The target is HypG, a bacterial accessory protein involved in the maturation of hydrogenase 2. Its binding site here spans a patch of strands, the neighboring loops, the N-terminus and one side of a helix.

Target sequence: MCLGIPGKVVELNTKEQWAVIDCLGVRTKVYTPLVMEQIALGDFLMAHAGYAIGKIDVDEAKETLKLLEEISRNDCLF

The starting binder is an antibody Fv: VH: QITLKESGPTLVKPTQTLTLTCTFSGFSLPKWQEIDSWIRQPPGKALEWLALINYNGHNINNPSLKSRLTVTKDTSKNQVVLTMTNMDPVDTATYYCARLGEFLTMAYWGQGTLVTVSS VL: DIQMTQSPSSLSTSVGDRVTITCRASQGSSPGLAWYQQKPGKAPKLLIYEASTLQSGVASRFSGSGSGTDFTFTISSLQPEDVATYFCQQSWFLIYTFGQGTKLEIK

In silico complex, binder last:
């Protein structure tokens, strides 16, 4: 599995099971059926193939974002 | 070096509960990439997906079997467990565990274990 | 419910021939369709994902194409070791459905 894309939840629809995540200023919609934890605004999600695959803590998100900035400005576009 | 292995009973009587364990070894993945699945295949028939489970234990079950399936994960043992209630002869199949890869496809498979349901 | 239909259900051809198998879904999906090979008594092996991307370690004679609801799997030059059953697979909101399979044999 390729490097996941971390993003901060800026919009959430729990009924339809999607979230909008912000990664380095780029916003994208991801579906959330695989995430057990209650998702709240400001949480960080790891996404792949249009799905949130896990909720991650702030330190994990920052580490991943640092790597993305070093490699490509646009990796958050999925 | 990477292996997945199903273990559990090979013969189950109707109405009994089946419990299968998948043991993973040889993977070097970030935990959030550990997304696993159970699939079955009746003899001579198509594959049927049963469930997914992520690294935190959250799961999605096949809607047609939803009330019969429980999937749990023990990360300390590198194991995923399938429990399936009220077994019937039509549930006779080879049961596989798998780990997802690129684009959430079934990239790694166990060898499978045949479970026969009969009196 | 998503239905997957593969064509043909079986195929017998000669070493060196081009093999084409099709898969149709009742509706389109994302992520894209995957193709698996299964030899008798063995687990399936992922060959292609996202309709056309080869899995690591898979021979270049295997290829896939298509989008939406219509997908094609091709073996450019059949080899003896390619005798197997081939399955397509699609998913919807992480609900997975497999095609019924195409049994490939050598004449």

Residues are numbered sequentially along each chain, not by an antibody scheme. At the start, the heavy-chain loops cover target M1, L34, M46 and I53, while the light chain meets target Y31, P33 and Y51. Each variant is compared with the template, the best design so far. Every structure and outcome below is computed, and none comes from a lab measurement.

Tighter or looser binding after heavy-chain E102M?

Prediction: Neither, really. The glutamate touches target M1 and C2 and hydrogen-bonds to their backbone. Methionine keeps only the contact with C2, which suggests those hydrogen bonds add little overall. The template stays as it is.

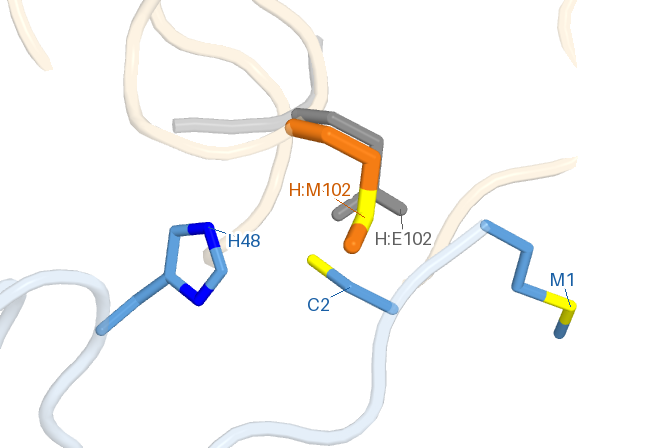
Heavy-chain E102M beside target M1, C2 and H48, with the old side chain gray, the new one orange and target residues blue. Each close-up shows one of several predicted models, with close polar atoms joined by dashes; the text counts only contacts that most of the models share.

Might the heavy-chain W32I+Y55T variant bind the target more poorly?

Prediction: Yes, much poorer binding is expected. Heavy-chain W32 rests on target M46 and I53, while heavy-chain Y55 lies against target G54 and hydrogen-bonds to the K55 backbone. The variant cannot be placed reliably. Losing two broad rings may leave this surface poorly covered, but their effects cannot be separated.

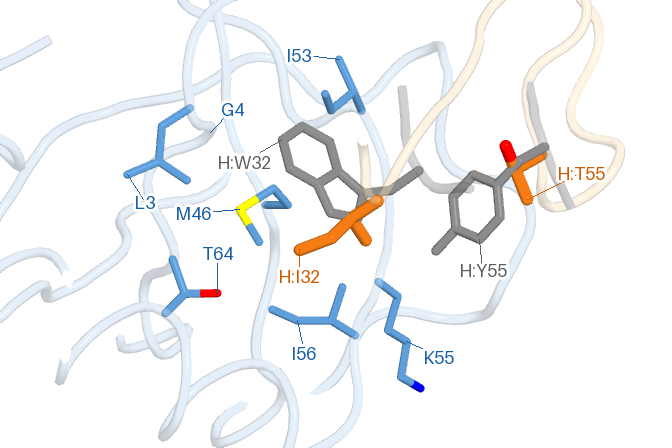
Heavy-chain W32I+Y55T laid onto the template's pose, near target M46, I53 and K55.

Is heavy-chain W32V + light-chain F93T likely to strengthen binding?

Prediction: No, it probably weakens it. Valine replaces the ring on target M46 and I53, and threonine replaces the one on target Q17, Y31 and P33. Either smaller side chain could cost hydrophobic contact, though the modelled complex is too uncertain to show this.

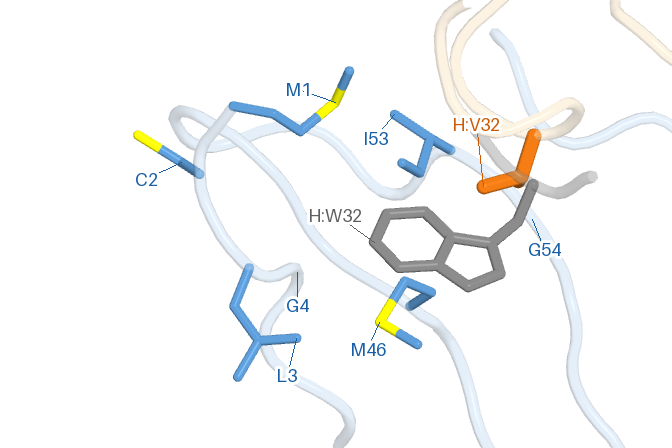
Heavy-chain W32V near target M46, I53 and G54.

What is the expected affinity change for heavy-chain N54D+L104G?

Prediction: A large decrease. Heavy-chain N54 hydrogen-bonds to the backbone of target L34, and heavy-chain L104 nestles against target H48, A49 and Y51. No dependable binding geometry emerges for the variant. Aspartate lacks asparagine's donor group and glycine has no side chain to bury, so either could be responsible.

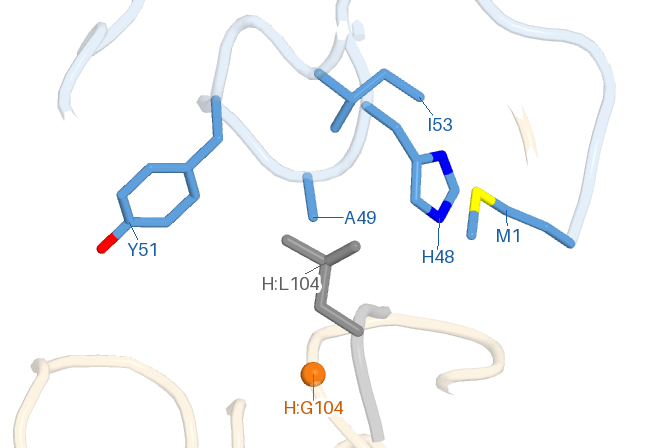
Heavy-chain L104G laid onto the template's pose, near target H48, A49 and Y51.

Would dropping heavy-chain Q33Y+N54L from the panel mean missing a better binder?

Prediction: No, modelled binding declines sharply. In the template, the glutamine touches target M1 and the asparagine bonds to the target L34 backbone. Leucine's side chain cannot make that bond, and tyrosine may be too bulky near the N-terminus. With the variant's placement unresolved, both explanations are guesses.

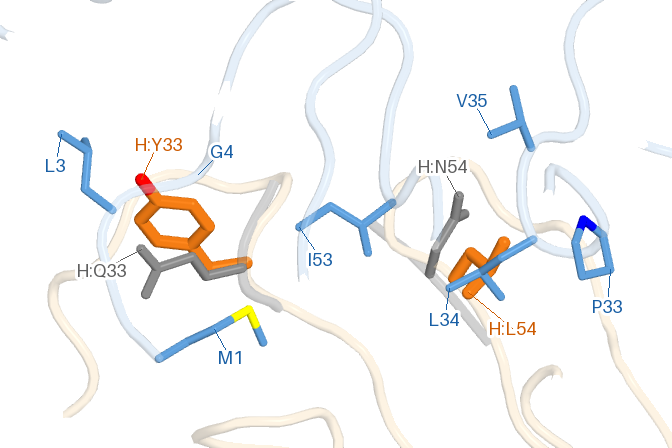
Heavy-chain Q33Y+N54L laid onto the template's pose, near target M1, L34 and I53.

Tighter or looser binding after heavy-chain G57W?

Prediction: Much looser. The glycine only grazes target M36, yet with tryptophan the antibody has no clear docking position. Glycine allows backbone angles that other residues resist, so the mutation may distort the loop, or the ring may simply lack room.

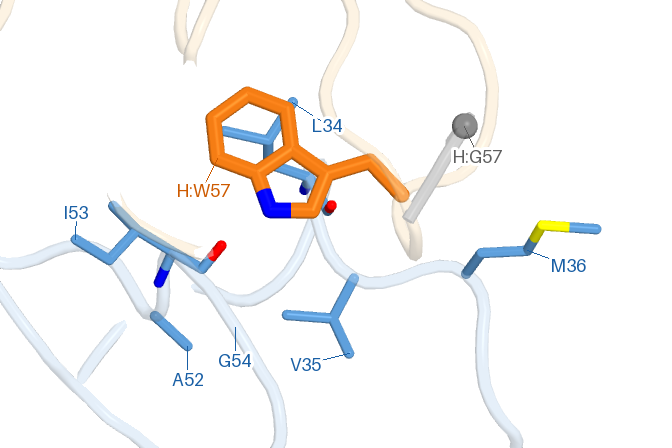
Heavy-chain G57W laid onto the template's pose, near target L34, V35 and M36.

Should we expect light-chain S30Y+F93A to bind more poorly?

Prediction: Yes, far more poorly. Light-chain S30 brushes target Y51. Light-chain F93 covers target Q17, Y31 and P33, and its backbone hydrogen-bonds to target Y51. The variant's contacts cannot be read with confidence, so crowding by the tyrosine, loss of the phenyl ring or both could be the cause.

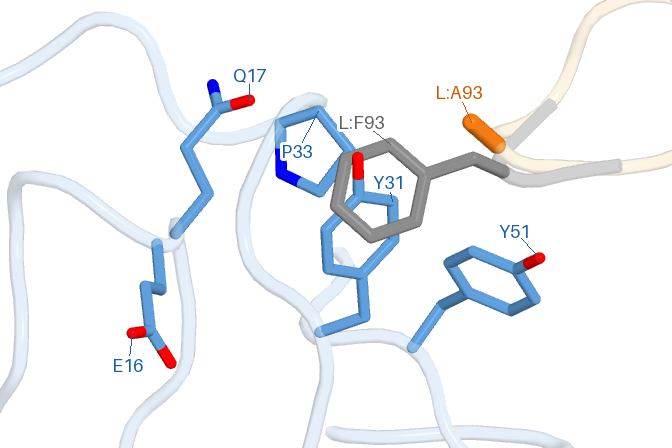
Light-chain F93A near target Q17, Y31, P33 and Y51.

Is heavy-chain H58N likely to strengthen binding?

Prediction: Yes, likely. Histidine hydrogen-bonds to the backbone of target P33 and touches L34, V35 and M36. Asparagine stays against target L34 and M36 but bonds to the L34 backbone and to E37, so the compact amide seems to suit this loop better. Nearby, heavy-chain N54 switches its hydrogen bond from the backbone of target L34 to that of I53, and heavy-chain I35 loses contact with target L34. This variant becomes the template.

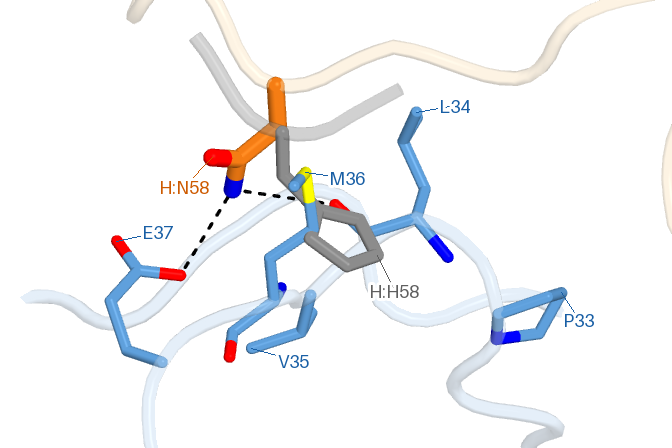
Heavy-chain H58N beside target P33, L34, M36 and E37.

How is affinity expected to change with heavy-chain N59M+L104Y?

Prediction: It falls steeply. Heavy-chain N59 hardly reaches target M36, whereas heavy-chain L104 sits against target H48, A49 and Y51. Tyrosine may not fit where leucine does, but the variant has no trustworthy modelled complex, and the methionine could also contribute.

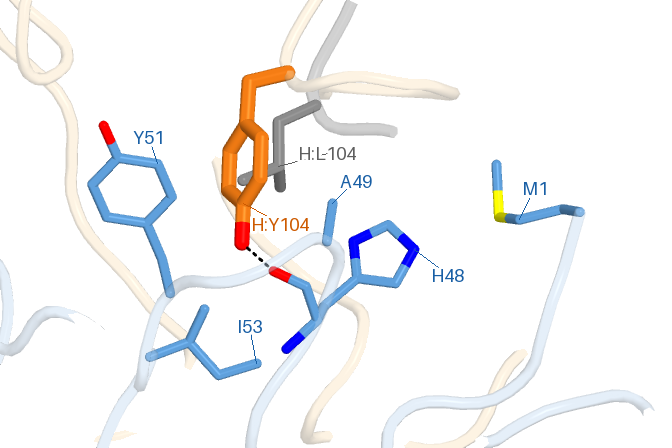
Heavy-chain L104Y near target H48, A49 and Y51.

If we left out heavy-chain Q33L+Y55F, would we miss a better binder?

Prediction: Yes, it should bind better. Heavy-chain position 33 trades its contact and hydrogen bond with target M1 for hydrophobic contact with target L3 and M46. Heavy-chain position 55 leaves target I53 and only skims K55. Elsewhere, heavy-chain P30 gains target L67 and heavy-chain W32 gains target I56 and E60, while heavy-chain K31 loses its salt bridge to target E60. Leucine's match to a nonpolar patch is a plausible reason, though neither mutation is tested alone. Both join the template.

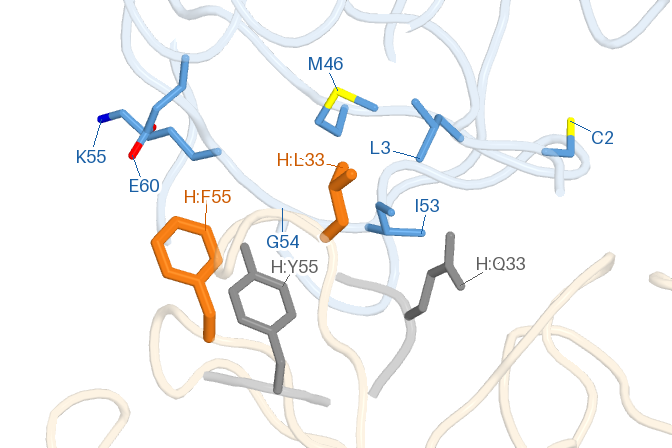
Heavy-chain Q33L+Y55F near target L3, M46, I53 and K55.

Tighter or looser binding after heavy-chain N59Y?

Prediction: About the same. Asparagine and tyrosine each make only glancing contact with target L34, so the ring apparently finds little to grip. The mutation is not kept.

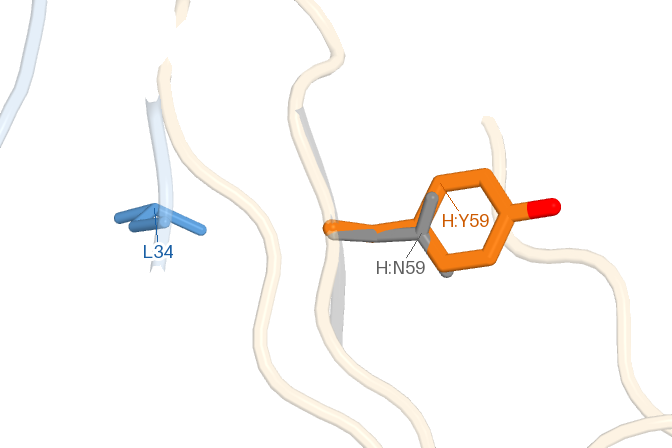
Heavy-chain N59Y beside target L34.

Might heavy-chain I60F + light-chain P31N bind the target more poorly?

Prediction: Yes, a large loss is expected. The isoleucine lies on target P33 and L34, and the proline on target A49 and Y51. Where the variant sits is uncertain. Phenylalanine could crowd the first patch, while asparagine could loosen its own loop and bring a polar group to the second.

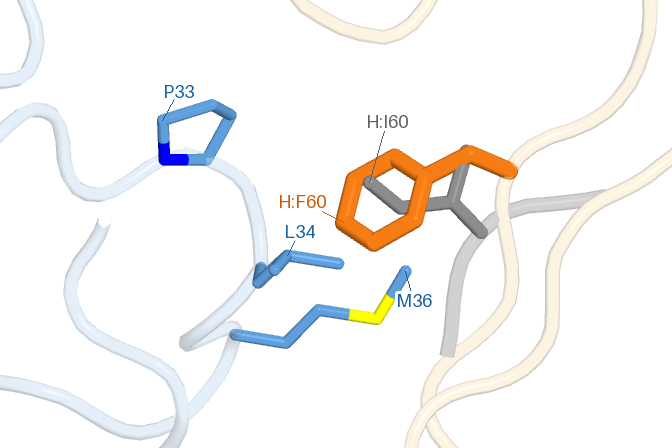
Heavy-chain I60F near target P33, L34 and M36.

Is heavy-chain E34W+I35L likely to improve binding?

Prediction: Yes, it probably does. The glutamate has no consistent target contact, and the tryptophan just brushes target M1 and I53. Leucine keeps isoleucine's contact with target I53 and adds L34. Bridging those two hydrophobic residues may explain the gain, although replacing the charged glutamate could matter too. Both mutations enter the template.

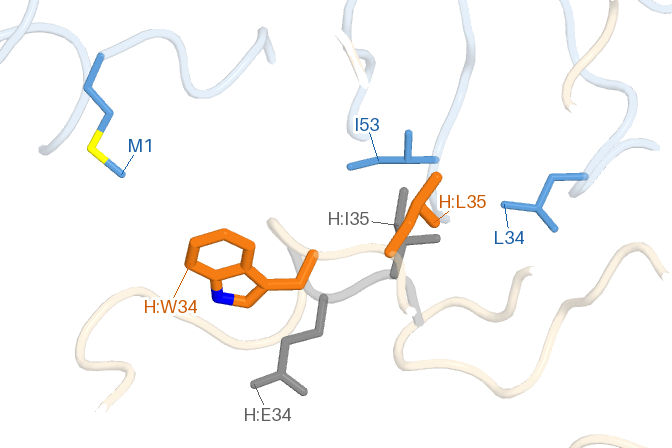
Heavy-chain E34W+I35L near target M1, L34 and I53.

What affinity change is expected for light-chain W92E+F93G?

Prediction: None to speak of. Light-chain position 92 grazes target Y51 either way. Glycine gives up the ring's contacts with target Q17, Y31 and P33, but its backbone still hydrogen-bonds to target Y51. Neighboring light-chain contacts thin out, while heavy-chain N56 gains a bond to target E37 and heavy-chain L104 reaches target I53. The phenyl ring thus looks dispensable here, which cautions against blaming its removal for the earlier losses. The template is unchanged.

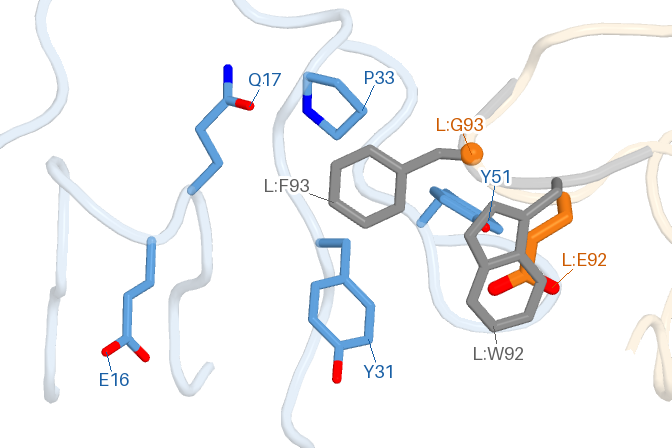
Light-chain W92E+F93G near target Q17, Y31, P33 and Y51.

Would skipping heavy-chain N59T + light-chain S29D cost us a better binder?

Prediction: No, it should bind about the same. Heavy-chain position 59 remains at the fringe of target L34, and light-chain position 29 has no lasting contact before or after. Shifts elsewhere, including a hydrogen bond from heavy-chain N58 to target Q38, bring no evident benefit. Neither mutation is kept.

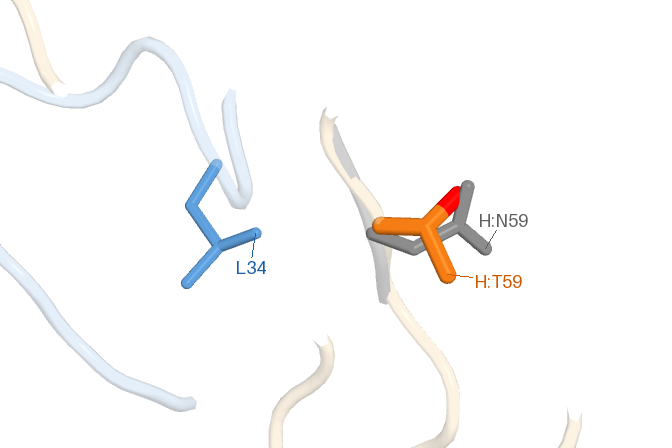
Heavy-chain N59T beside target L34.

Tighter or looser binding after heavy-chain W32N?

Prediction: Looser. In this template the tryptophan spans target I56, E60 and E63 and hydrogen-bonds to T64. Asparagine holds none of these contacts, probably because it is too short. Among other rearrangements, heavy-chain E102 no longer rests against target M1 and C2. The template keeps its tryptophan.

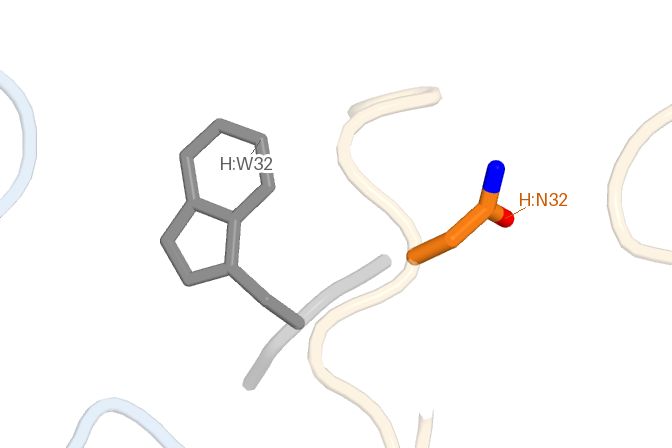
Heavy-chain W32N, with the template laid onto the variant's pose.

Might heavy-chain W32F be expected to bind more poorly?

Prediction: Yes, poorer binding is expected. Phenylalanine keeps target I56 and E60 and touches M46, but loses E63 and the hydrogen bond to T64. Heavy-chain L35 also slips off target L34, and light-chain P31 off target A49. An aromatic ring alone seems insufficient, and tryptophan's larger surface and ring NH may both count. The mutation is not kept.

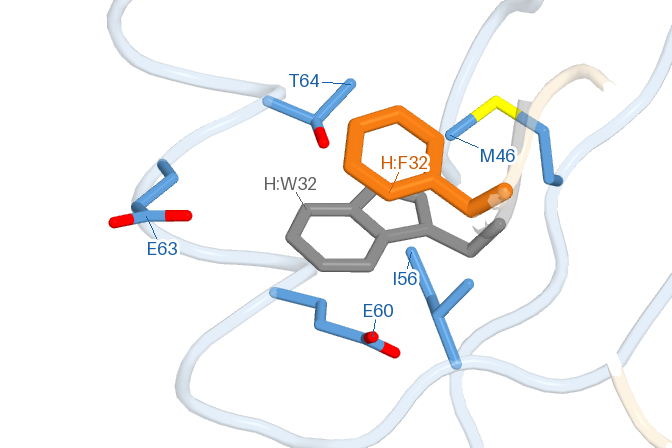
Heavy-chain W32F near target M46, I56, E60, E63 and T64.

The best design overall carries heavy-chain Q33L+E34W+I35L+Y55F+H58N, with the light chain unchanged. It is predicted to bind far better than the start, and its interface is modelled with confidence.

Final sequence: VH: QITLKESGPTLVKPTQTLTLTCTFSGFSLPKWLWLDSWIRQPPGKALEWLALINFNGNNINNPSLKSRLTVTKDTSKNQVVLTMTNMDPVDTATYYCARLGEFLTMAYWGQGTLVTVSS VL: DIQMTQSPSSLSTSVGDRVTITCRASQGSSPGLAWYQQKPGKAPKLLIYEASTLQSGVASRFSGSGSGTDFTFTISSLQPEDVATYFCQQSWFLIYTFGQGTKLEIK

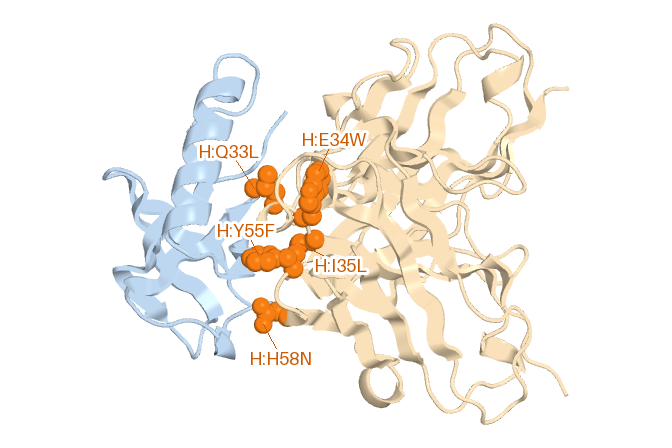
The final complex, with the target pale blue, the binder pale orange and side chains that differ from the start as orange spheres.

So what does HypG want from a binder? The predictions favor hydrophobic coverage by the first heavy-chain loop. The clearest preference is tryptophan at heavy-chain 32, which reaches target I56 and the helix and bonds to T64. Leucines at heavy-chain 33 and 35 cover target M46, L34 and I53, though they share credit with their partner mutations, heavy-chain Y55F and E34W.

In the second heavy-chain loop, the predictions favor asparagine at 58 beside target L34, glycine at 57 and, on paired evidence only, asparagine at 54 to bond with the target backbone. The best design also keeps heavy-chain I60 on target P33 and L34, and surrounds target Y51 with nonpolar heavy-chain L104 and light-chain P31 and L94.

Heavy-chain 59 and 102 and light-chain 29, 92 and 93 can accept some changes with little predicted effect. The changes to avoid are shrinking heavy-chain W32 and putting a bulky ring at heavy-chain G57. Replacing heavy-chain N54, I60 or L104, or light-chain S30 or P31, also looks risky, although those predicted losses all come from paired mutations.